The target is a KTSC domain-containing protein from Microbacteriaceae.

Target sequence: MTRSDRRAHDGCVPWIDVLDSTTIDAVRYDAARGLLDIRFTSEQVYRYERVPEFVFRALLRADSKGRYFNDVIRDGYDYEEVG

Starting nanobody: QVQLVESGGGLVQPGGSLRLSCAASGFSISSSDFAWVGWFRQAPGQGLEAVAAIIISDGSTYYADSVKGRFTISRDNSKNTLYLQMNSLRAEDTAVYYCAANELDSDGRGRAKEYWGQGTLVTVSS

Computed backbone of the complex, before any changes:
Amino acid sequence: MTRSDRRAHDGCVPWIDVLDSTTIDAVRYDAARGLLDIRFTSEQVYRYERVPEFVFRALLRADSKGRYFNDVIRDGYDYEEVG
Amino acid sequence: QVQLVESGGGLVQPGGSLRLSCAASGFSISSSDFAWVGWFRQAPGQGLEAVAAIIISDGSTYYADSVKGRFTISRDNSKNTLYLQMNSLRAEDTAVYYCAANELDSDGRGRAKEYWGQGTLVTVSS
């Protein structure tokens, strides 16, 4: 998978590179729809649904984004693989 | 069975204060089975707005920009109760306030749940 996908606009929202995580490569959040996309360092992209904006903001502020994902997001929201 | 019951709403003048309570039962508000507990509000004809929340795993808090500096979320684990202290109230804070919690999907099958109280009305008017 190329880096160009991380910067593409799919109509709304650019990817934000996550440089301080060994498990998460990039994130993007569509506030109007409550959609949180996470690209993992494994190259998979998952879309989490009905995610409140404060959950996304807390992910960005987390000291360990991988642990925050495991604690709050992975099991807290419905999801589908999109990439 | 998880239940959330709000109380403390009412009529208050602009600049006044109220404290909302949310009594939780069927789970502990500090339980690692839940991701967050929080307050949402809905003014007439508008969508739900997240007002404040506590992330259970690390105790961190979130506030909407419109309430920062005026509202404080807290919890008393011994009473299993979530609070929202609302100071410097404005007409724009008039809404039904809801307590909510997000239960994690402990078996990994996409069955996470949100629980909601019935709401308590806050009216800020002269």
């Amino acid at each position: 998978m190329t880096r160009s996908d991380r910067r593409a606009h799919d109509g709304c929202v650019p990817w934000i590179d996550v440089l301080d995580s060994t498990t998460i490569d990039a994130v993007r959040y569509d506030a109007a729809r409550g959609l949180l996309d996470i690209r993992f360092t494994s190259e998979q992209v998952y879309r989490y649904e009905r995610v409140p904006e404060f959950v996304f903001r807390a992910l960005l502020r987390a000291d360990s984004k991988g642990r925050y994902f495991n604690d709050v997001i992975r099991d807290g929201y419905d999801y589908e693989e999109v990439g | 069975q998880v239940q959330l019951v709000e109380s403390g709403g009412g009529l208050v003048q602009p600049g006044g204060s109220l404290r909302l309570s949310c009594a939780a039962s069927g789970f502990s508000i500090s339980s690692s089975d839940f991701a967050w507990v929080g307050w949402f509000r809905q003014a007439p004809g508008q969508g739900l707005e997240a007002v404040a929340a506590i992330i259970i795993s690390d105790g961190s808090t979130y506030y909407a920009d419109s309430v920062k500096g005026r509202f404080t979320i807290s919890r008393d684990n011994s009473k299993n109760t979530l609070y929202l202290q609302m100071n410097s109230l404005r007409a724009e804070d008039t809404a039904v306030y809801y307590c909510a919690a997000n239960e994690l999907d402990s078996d990994g099958r996409g069955r996470a749940k949100e629980y909601w109280g019935q709401g308590t009305l806050v009216t800020v008017s002269s």

All structures and effects on binding described here are computed estimates, which only experiments could confirm.

## Mutant 1: p.Ala35Val and p.Asn102Tyr

In the starting nanobody, our first template, Ala35 of CDR1 rests against target Val72, and Asn102 of CDR3 hydrogen-bonds to the backbone of target Gly76. With both enlarged, the mutant is predicted to bind worse and is dropped. It has no reliable placement on the target; crowding is plausible, but either change could be responsible.

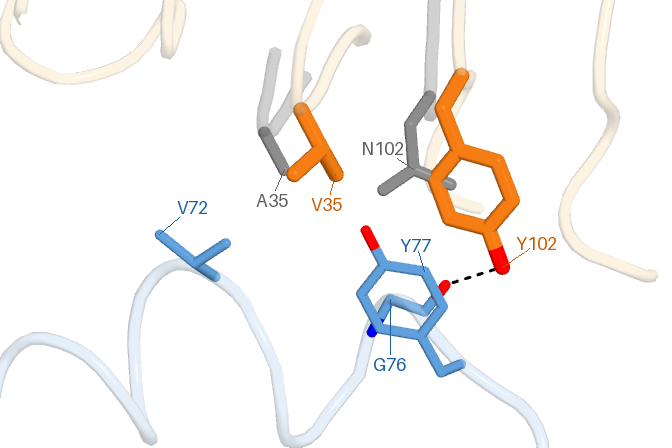
The p.Ala35Val and p.Asn102Tyr changes, with old side chains in gray, new ones in orange, and target Val72, Gly76 and Tyr77 in blue. Here and below, any dashes link polar atoms that lie close in one sampled model; the discussion ignores those that don't recur across predictions.

## Mutant 2: p.Tyr62Met

Methionine replaces a CDR2 tyrosine lying against target Phe54 and Arg57. Predicted affinity is essentially unchanged, so the template stays. Met62 keeps both partners and also reaches target Ala58 and Arg61, while binder Asn102 gains a hydrogen bond to target Tyr77. A flexible hydrophobic chain can apparently stand in for the ring along this helix.

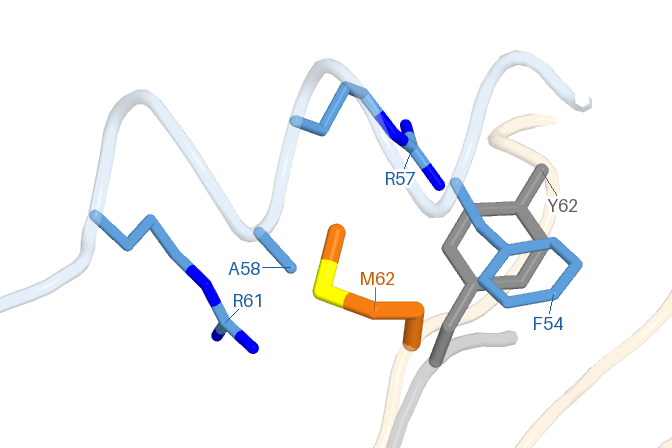
The p.Tyr62Met change beside target Phe54, Arg57, Ala58 and Arg61.

## Mutant 3: p.Ala35Ile and p.Glu114Asn

Binder Ala35, on target Val72, becomes larger and branched, while Glu114 of CDR3, which only grazes target Arg50, loses its charge. The pair comes out behind in the prediction and is discarded. No dependable complex emerges, and the two effects cannot be separated here.

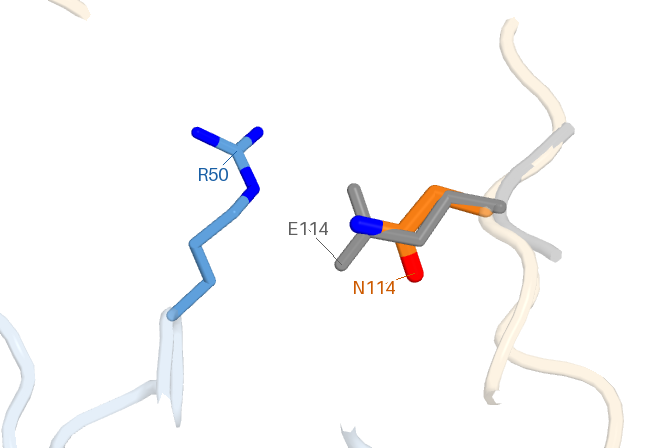
The p.Glu114Asn change near target Arg50, with the mutant superposed on the template's pose.

## Mutant 4: p.Leu104Ala

This change trims a CDR3 leucine that sits against target Val72 and Asp75. Predicted affinity falls, and leucine stays. The binding mode becomes uncertain, probably because a methyl group cannot cover the surface that leucine buries.

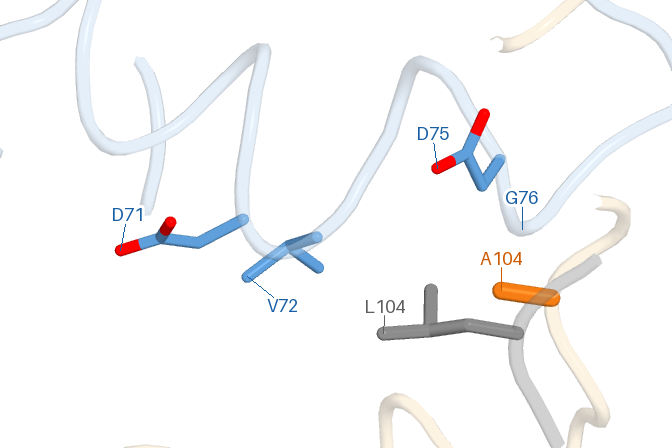
The p.Leu104Ala change with target Asp71, Val72, Asp75 and Gly76.

## Mutant 5: p.Ala35Ile

Here the alanine facing target Val72 becomes isoleucine with no accompanying change. The mutant is predicted to bind worse and is set aside. Although it gives no trustworthy structure, it shows that isoleucine alone is enough for a loss, which suggests there is little room at this position.

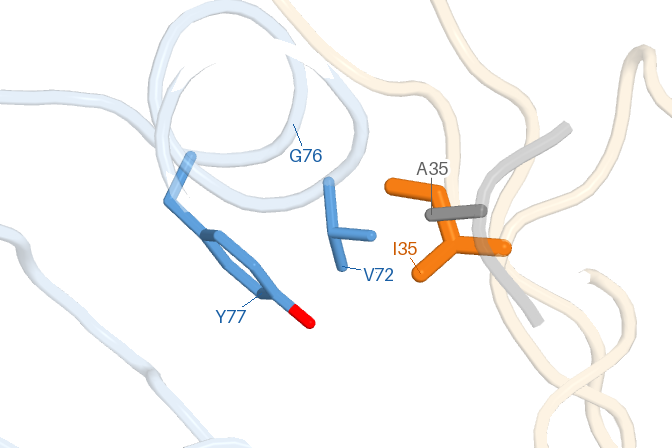
The p.Ala35Ile change with target Val72, Gly76 and Tyr77.

## Mutant 6: p.Leu104Asp

Aspartate takes the place of the leucine covering target Val72 and Asp75. This comes out behind in the prediction, leaving the template as it is. The nanobody finds no convincing position. As with alanine, lost hydrophobic contact is the likely cause, perhaps compounded by repulsion from target Asp75.

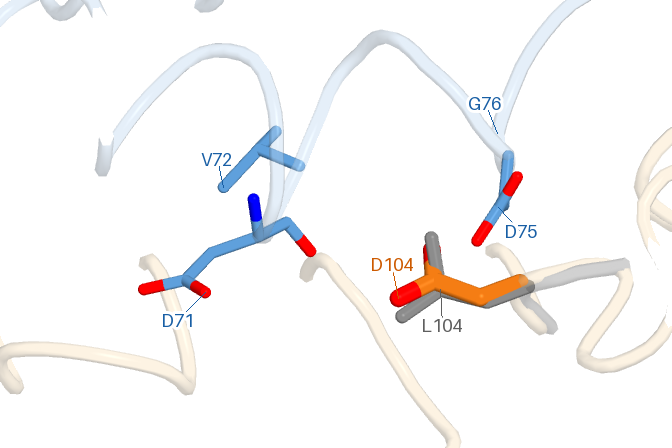
The p.Leu104Asp change, laid onto the template's pose, with target Asp71, Val72, Asp75 and Gly76.

## Mutant 7: p.Gly110Ser

Gly110 of CDR3, which just brushes target Asp78, acquires a small polar side chain. Predicted binding holds steady, and the change is not kept. Ser110 makes no lasting contact with the target, so the position seems peripheral.

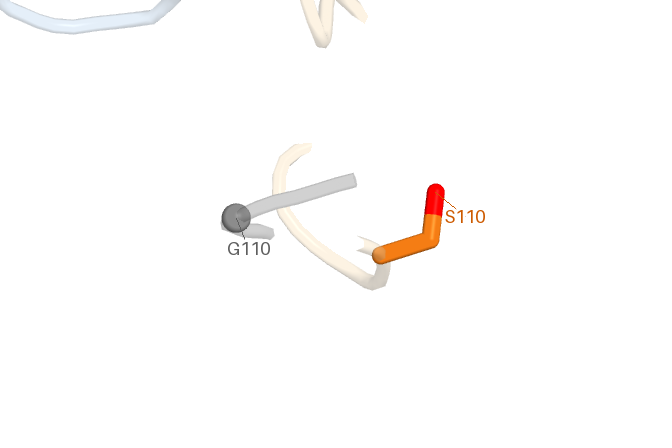
The p.Gly110Ser change, with the template laid onto the mutant's pose and no target residue close enough to draw.

## Mutant 8: p.Ser106Arg

Arginine replaces a CDR3 serine that has no stable partner on the target. Predicted affinity rises, and this mutant becomes the template. Arg106 forms a salt bridge with target Asp75. Its length and positive charge probably let it engage a carboxylate beyond serine's reach.

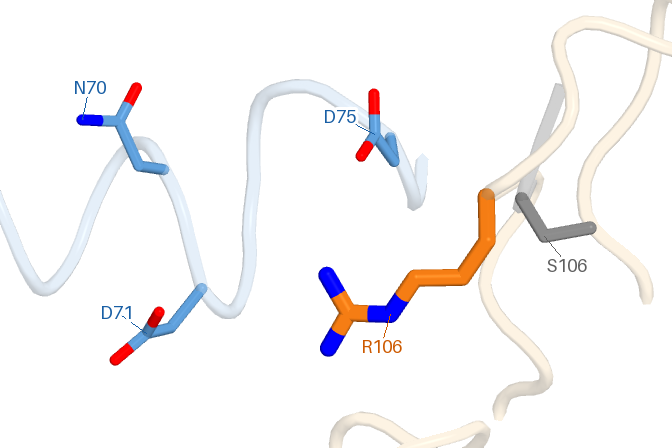
The p.Ser106Arg change with target Asn70, Asp71 and Asp75.

## Mutant 9: p.Tyr62Leu and p.Asn102Asp

In the new template, Tyr62 leans on target Phe54, and Asn102 only skims target Gly76 and Tyr77. With leucine and aspartate there, predicted affinity falls sharply, and neither is kept. The complex is too uncertain to inspect. Aspartate's side chain cannot donate a hydrogen bond to a backbone carbonyl, and leucine may fit the helix poorly, but either could explain the loss.

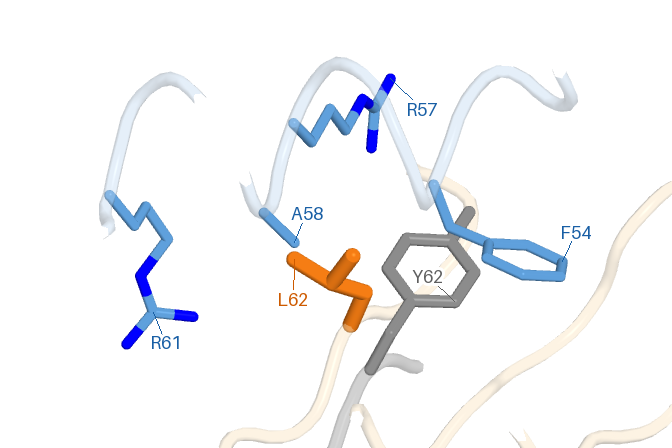
The p.Tyr62Leu change with target Phe54, Arg57, Ala58 and Arg61.

## Mutant 10: p.Trp36Phe and p.Tyr62Phe

Trp36 of CDR1 lies against target Pro52 and Phe54 and hydrogen-bonds to target Tyr77; binder Tyr62 touches the same Phe54. The double phenylalanine mutant is predicted to bind worse, so the template stands. Its docking is unresolved. Losing the indole's breadth and hydrogen bond is a reasonable explanation, though the missing tyrosine hydroxyl may also matter.

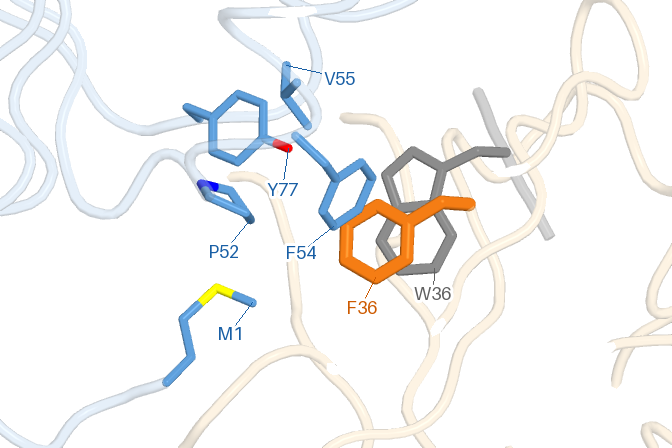
The p.Trp36Phe change with target Met1, Pro52, Phe54, Val55 and Tyr77.

## Mutant 11: p.Ala35Phe and p.Asp105Asn

An aromatic ring replaces the alanine on target Val72, and an amide replaces Asp105 of CDR3, whose backbone hydrogen-bonds to that of target Asp75. In the prediction the mutant comes out behind, and it is dropped. No clear binding mode remains. Bulk at binder position 35 is again suspect, although this pair cannot establish that.

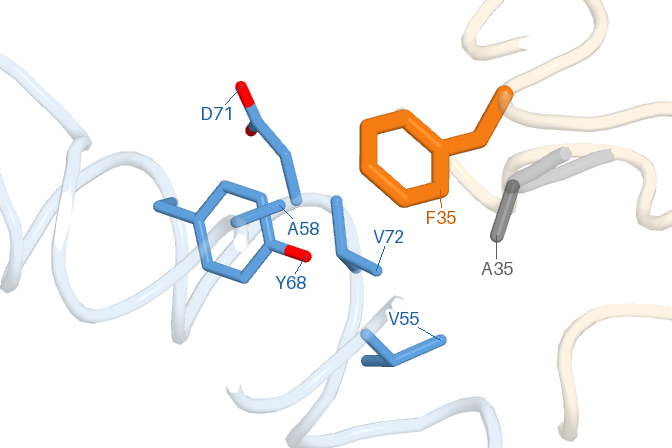
The p.Ala35Phe change with target Val55, Ala58, Tyr68, Asp71 and Val72.

## Mutant 12: p.Asn102Lys

Lysine replaces the asparagine that lightly touches target Gly76 and Tyr77. The mutant is predicted to bind far better and becomes the template, retaining Arg106. Lys102 lies along both target residues and hydrogen-bonds to the Gly76 backbone. A slender chain ending in a positively charged donor seems to suit this loop, a combination that asparagine, tyrosine and aspartate all lack.

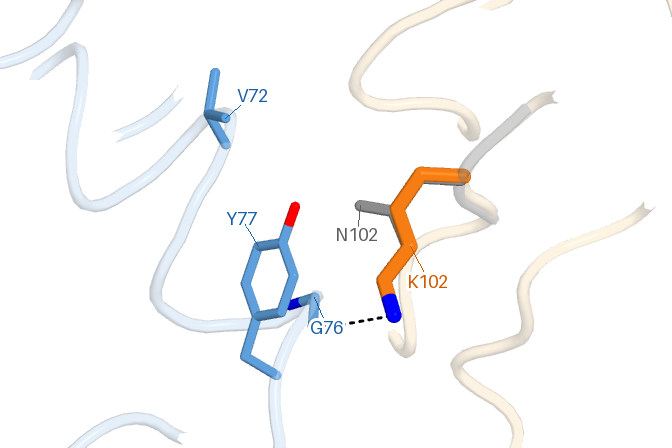
The p.Asn102Lys change with target Val72, Gly76 and Tyr77.

## Mutant 13: p.Ser57Ala

Ser57 of CDR2, in contact with target Asp71, loses its hydroxyl. The prediction puts this level with the template, which stays. Ala57 keeps the contact, so the hydroxyl looks dispensable. Elsewhere, binder Arg111 gains a salt bridge with target Asp78 but also nears the like charge of target Arg50, and these effects may cancel.

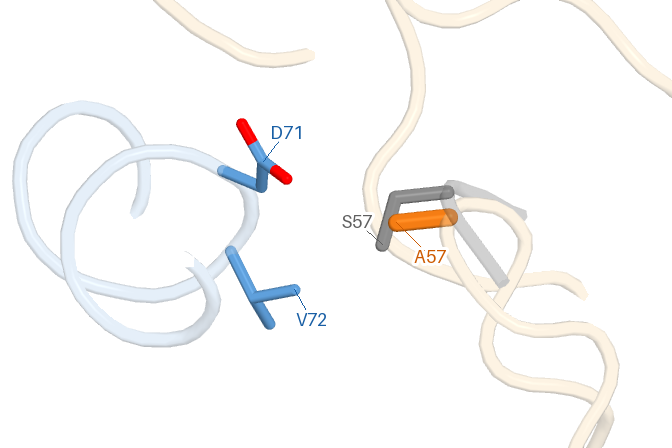
The p.Ser57Ala change with target Asp71 and Val72.

## Mutant 14: p.Ala35Thr and p.Arg106Lys

Threonine replaces the alanine against target Val72, and lysine replaces the arginine paired with target Asp75. Predicted affinity falls steeply, and both changes are discarded. There is no credible complex to examine. Branching may crowd binder position 35, and lysine may not reproduce arginine's reach and hydrogen bonding, but their shares are unknown.

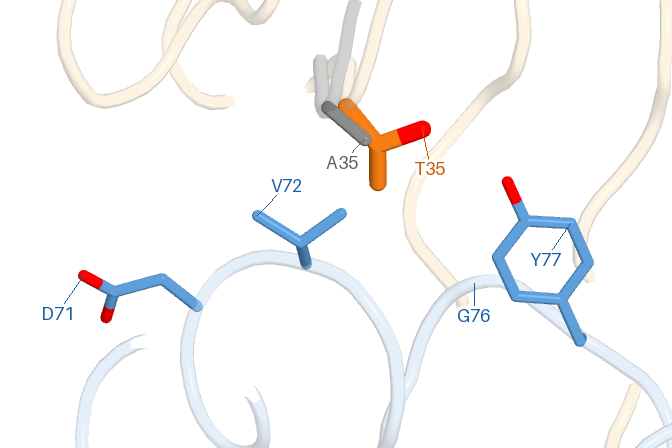
The p.Ala35Thr change with target Asp71, Val72, Gly76 and Tyr77.

## Mutant 15: p.Asp105Ala

This removes the carboxylate from binder Asp105, which pairs backbone to backbone with target Asp75. Predicted affinity hardly moves, and the template is retained. Ala105 makes the same hydrogen bond, which presumably explains why the side chain matters so little.

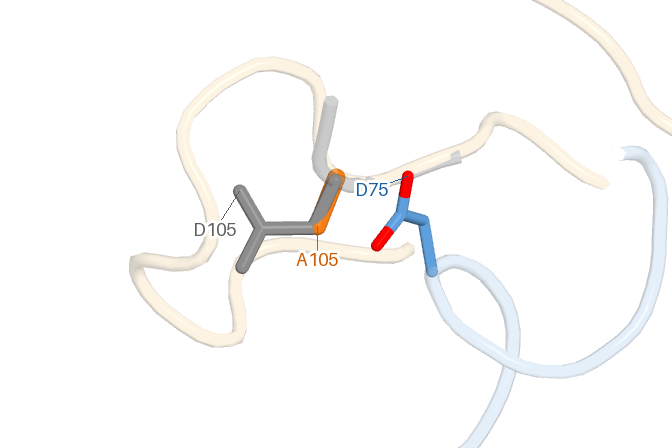
The p.Asp105Ala change beside target Asp75.

## Mutant 16: p.Asp107Leu

Asp107 of CDR3, with no persistent target contact, becomes hydrophobic. The mutant is predicted to bind about as well as the template and is not adopted. Leucine finds no partner either, so it probably has no target surface to bury.

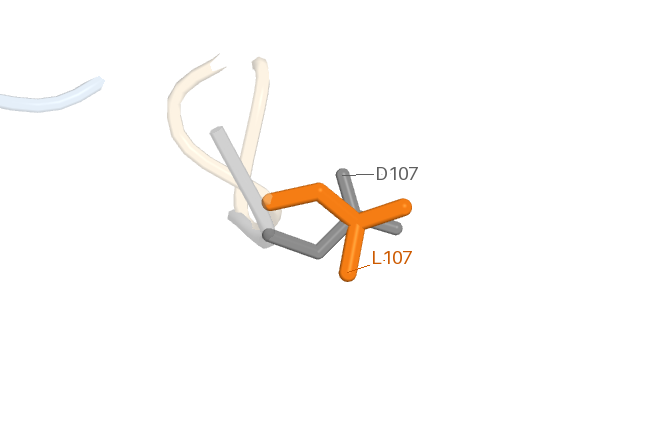
The p.Asp107Leu change, with no target residue near enough to show.

## Mutant 17: p.Ala35Gly

Glycine removes the methyl group that meets target Val72. This mutant comes out ahead in the prediction and becomes the template. Gly35 has no consistent target contact, but binder Arg106 now also rests on target Asp71. Less bulk, or a freer backbone, may let the neighbouring loops settle better, which fits the losses in every mutant with a larger residue here.

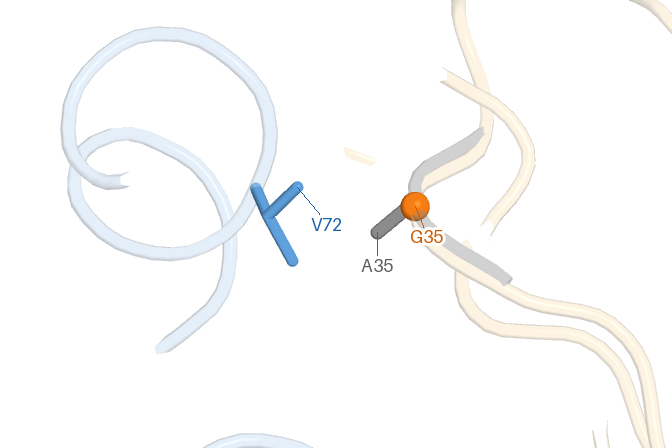
The p.Ala35Gly change beside target Val72.

## Mutant 18: p.Asp105Asn

Binder Asp105, still joined through its backbone to target Asp75, now becomes asparagine on its own. Predicted binding is much the same, so aspartate stays. The main-chain hydrogen bond survives, as it does with alanine. This points toward p.Ala35Phe as the problem in mutant 11, although the template differs.

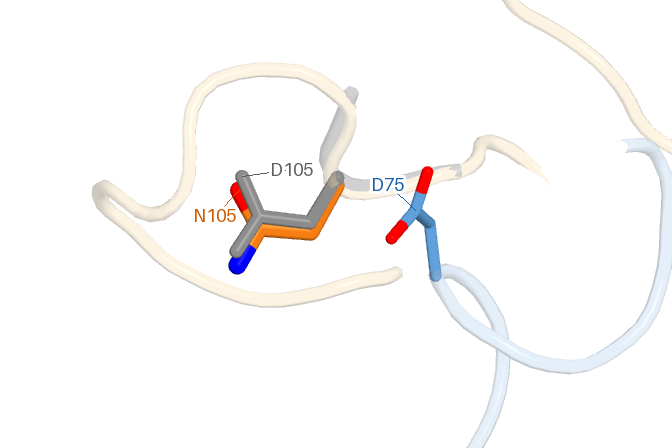
The p.Asp105Asn change beside target Asp75.

## Mutant 19: p.Ser57Ala and p.Glu103Arg

The serine touching target Asp71 becomes alanine, while Glu103 of CDR3, which has no regular target partner, reverses its charge. Predicted affinity rises, and both changes are kept. Ala57 still meets target Asp71 and Arg103 remains unengaged, so the contacts do not explain the gain. The earlier neutral result for p.Ser57Ala hints at the charge reversal, perhaps acting at a distance on the target's aspartates, but p.Glu103Arg is never tested alone.

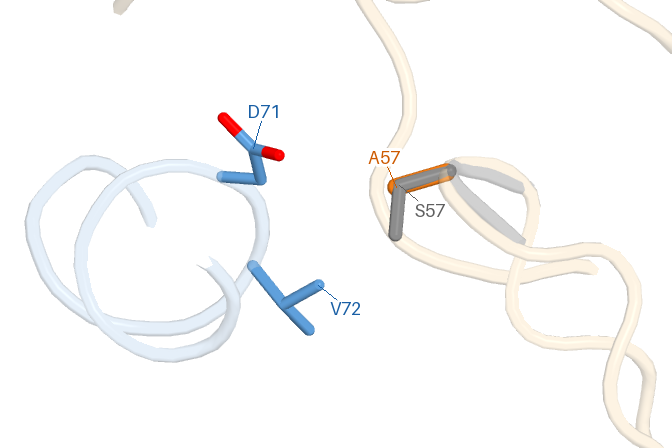
The p.Ser57Ala change in this mutant, with target Asp71 and Val72.

## What this target wants from a binder

Mutant 19 is the best design overall, carrying p.Ala35Gly, p.Ser57Ala, p.Asn102Lys, p.Glu103Arg and p.Ser106Arg. It is predicted to bind far better than the starting nanobody, with a confidently modelled interface.

Final sequence: QVQLVESGGGLVQPGGSLRLSCAASGFSISSSDFGWVGWFRQAPGQGLEAVAAIIIADGSTYYADSVKGRFTISRDNSKNTLYLQMNSLRAEDTAVYYCAAKRLDRDGRGRAKEYWGQGTLVTVSS

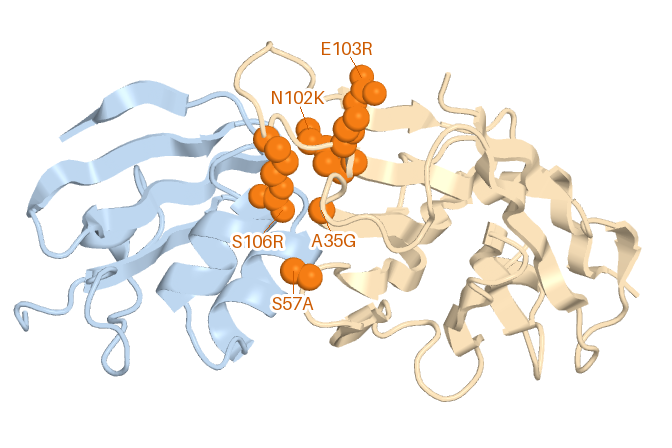
The final complex, with the target in pale blue, the binder in pale orange, and side chains that differ from the start as orange spheres.

The predictions favor a hydrophobic cradle around target Phe54, built from binder Trp36, Phe40, Ala50, Ala53, Ile55 and Tyr62. Trp36 also touches target Pro52 and hydrogen-bonds to target Tyr77, and looks worth preserving, while position 62 tolerates methionine.

Along target Asn70 to Tyr77, they favor long, positively charged CDR3 side chains flanking a hydrophobic one. Binder Lys102 engages target Gly76 and Tyr77, and Leu104 covers target Asp75. Binder Arg106 forms a salt bridge with that aspartate and hydrogen-bonds to the backbones of target Asn70 and Asp71. Binder position 105 contributes through its main chain and accepts alanine or asparagine, and the changes tried at 107 and 110 make little difference.

Binder position 35 does best as glycine. The predictions argue against bulk or branching there, and against a short or acidic residue at 104. More tentatively, since these appear only in double mutants, they disfavor tyrosine or aspartate at 102, lysine at 106, phenylalanine at 36, and leucine or phenylalanine at 62.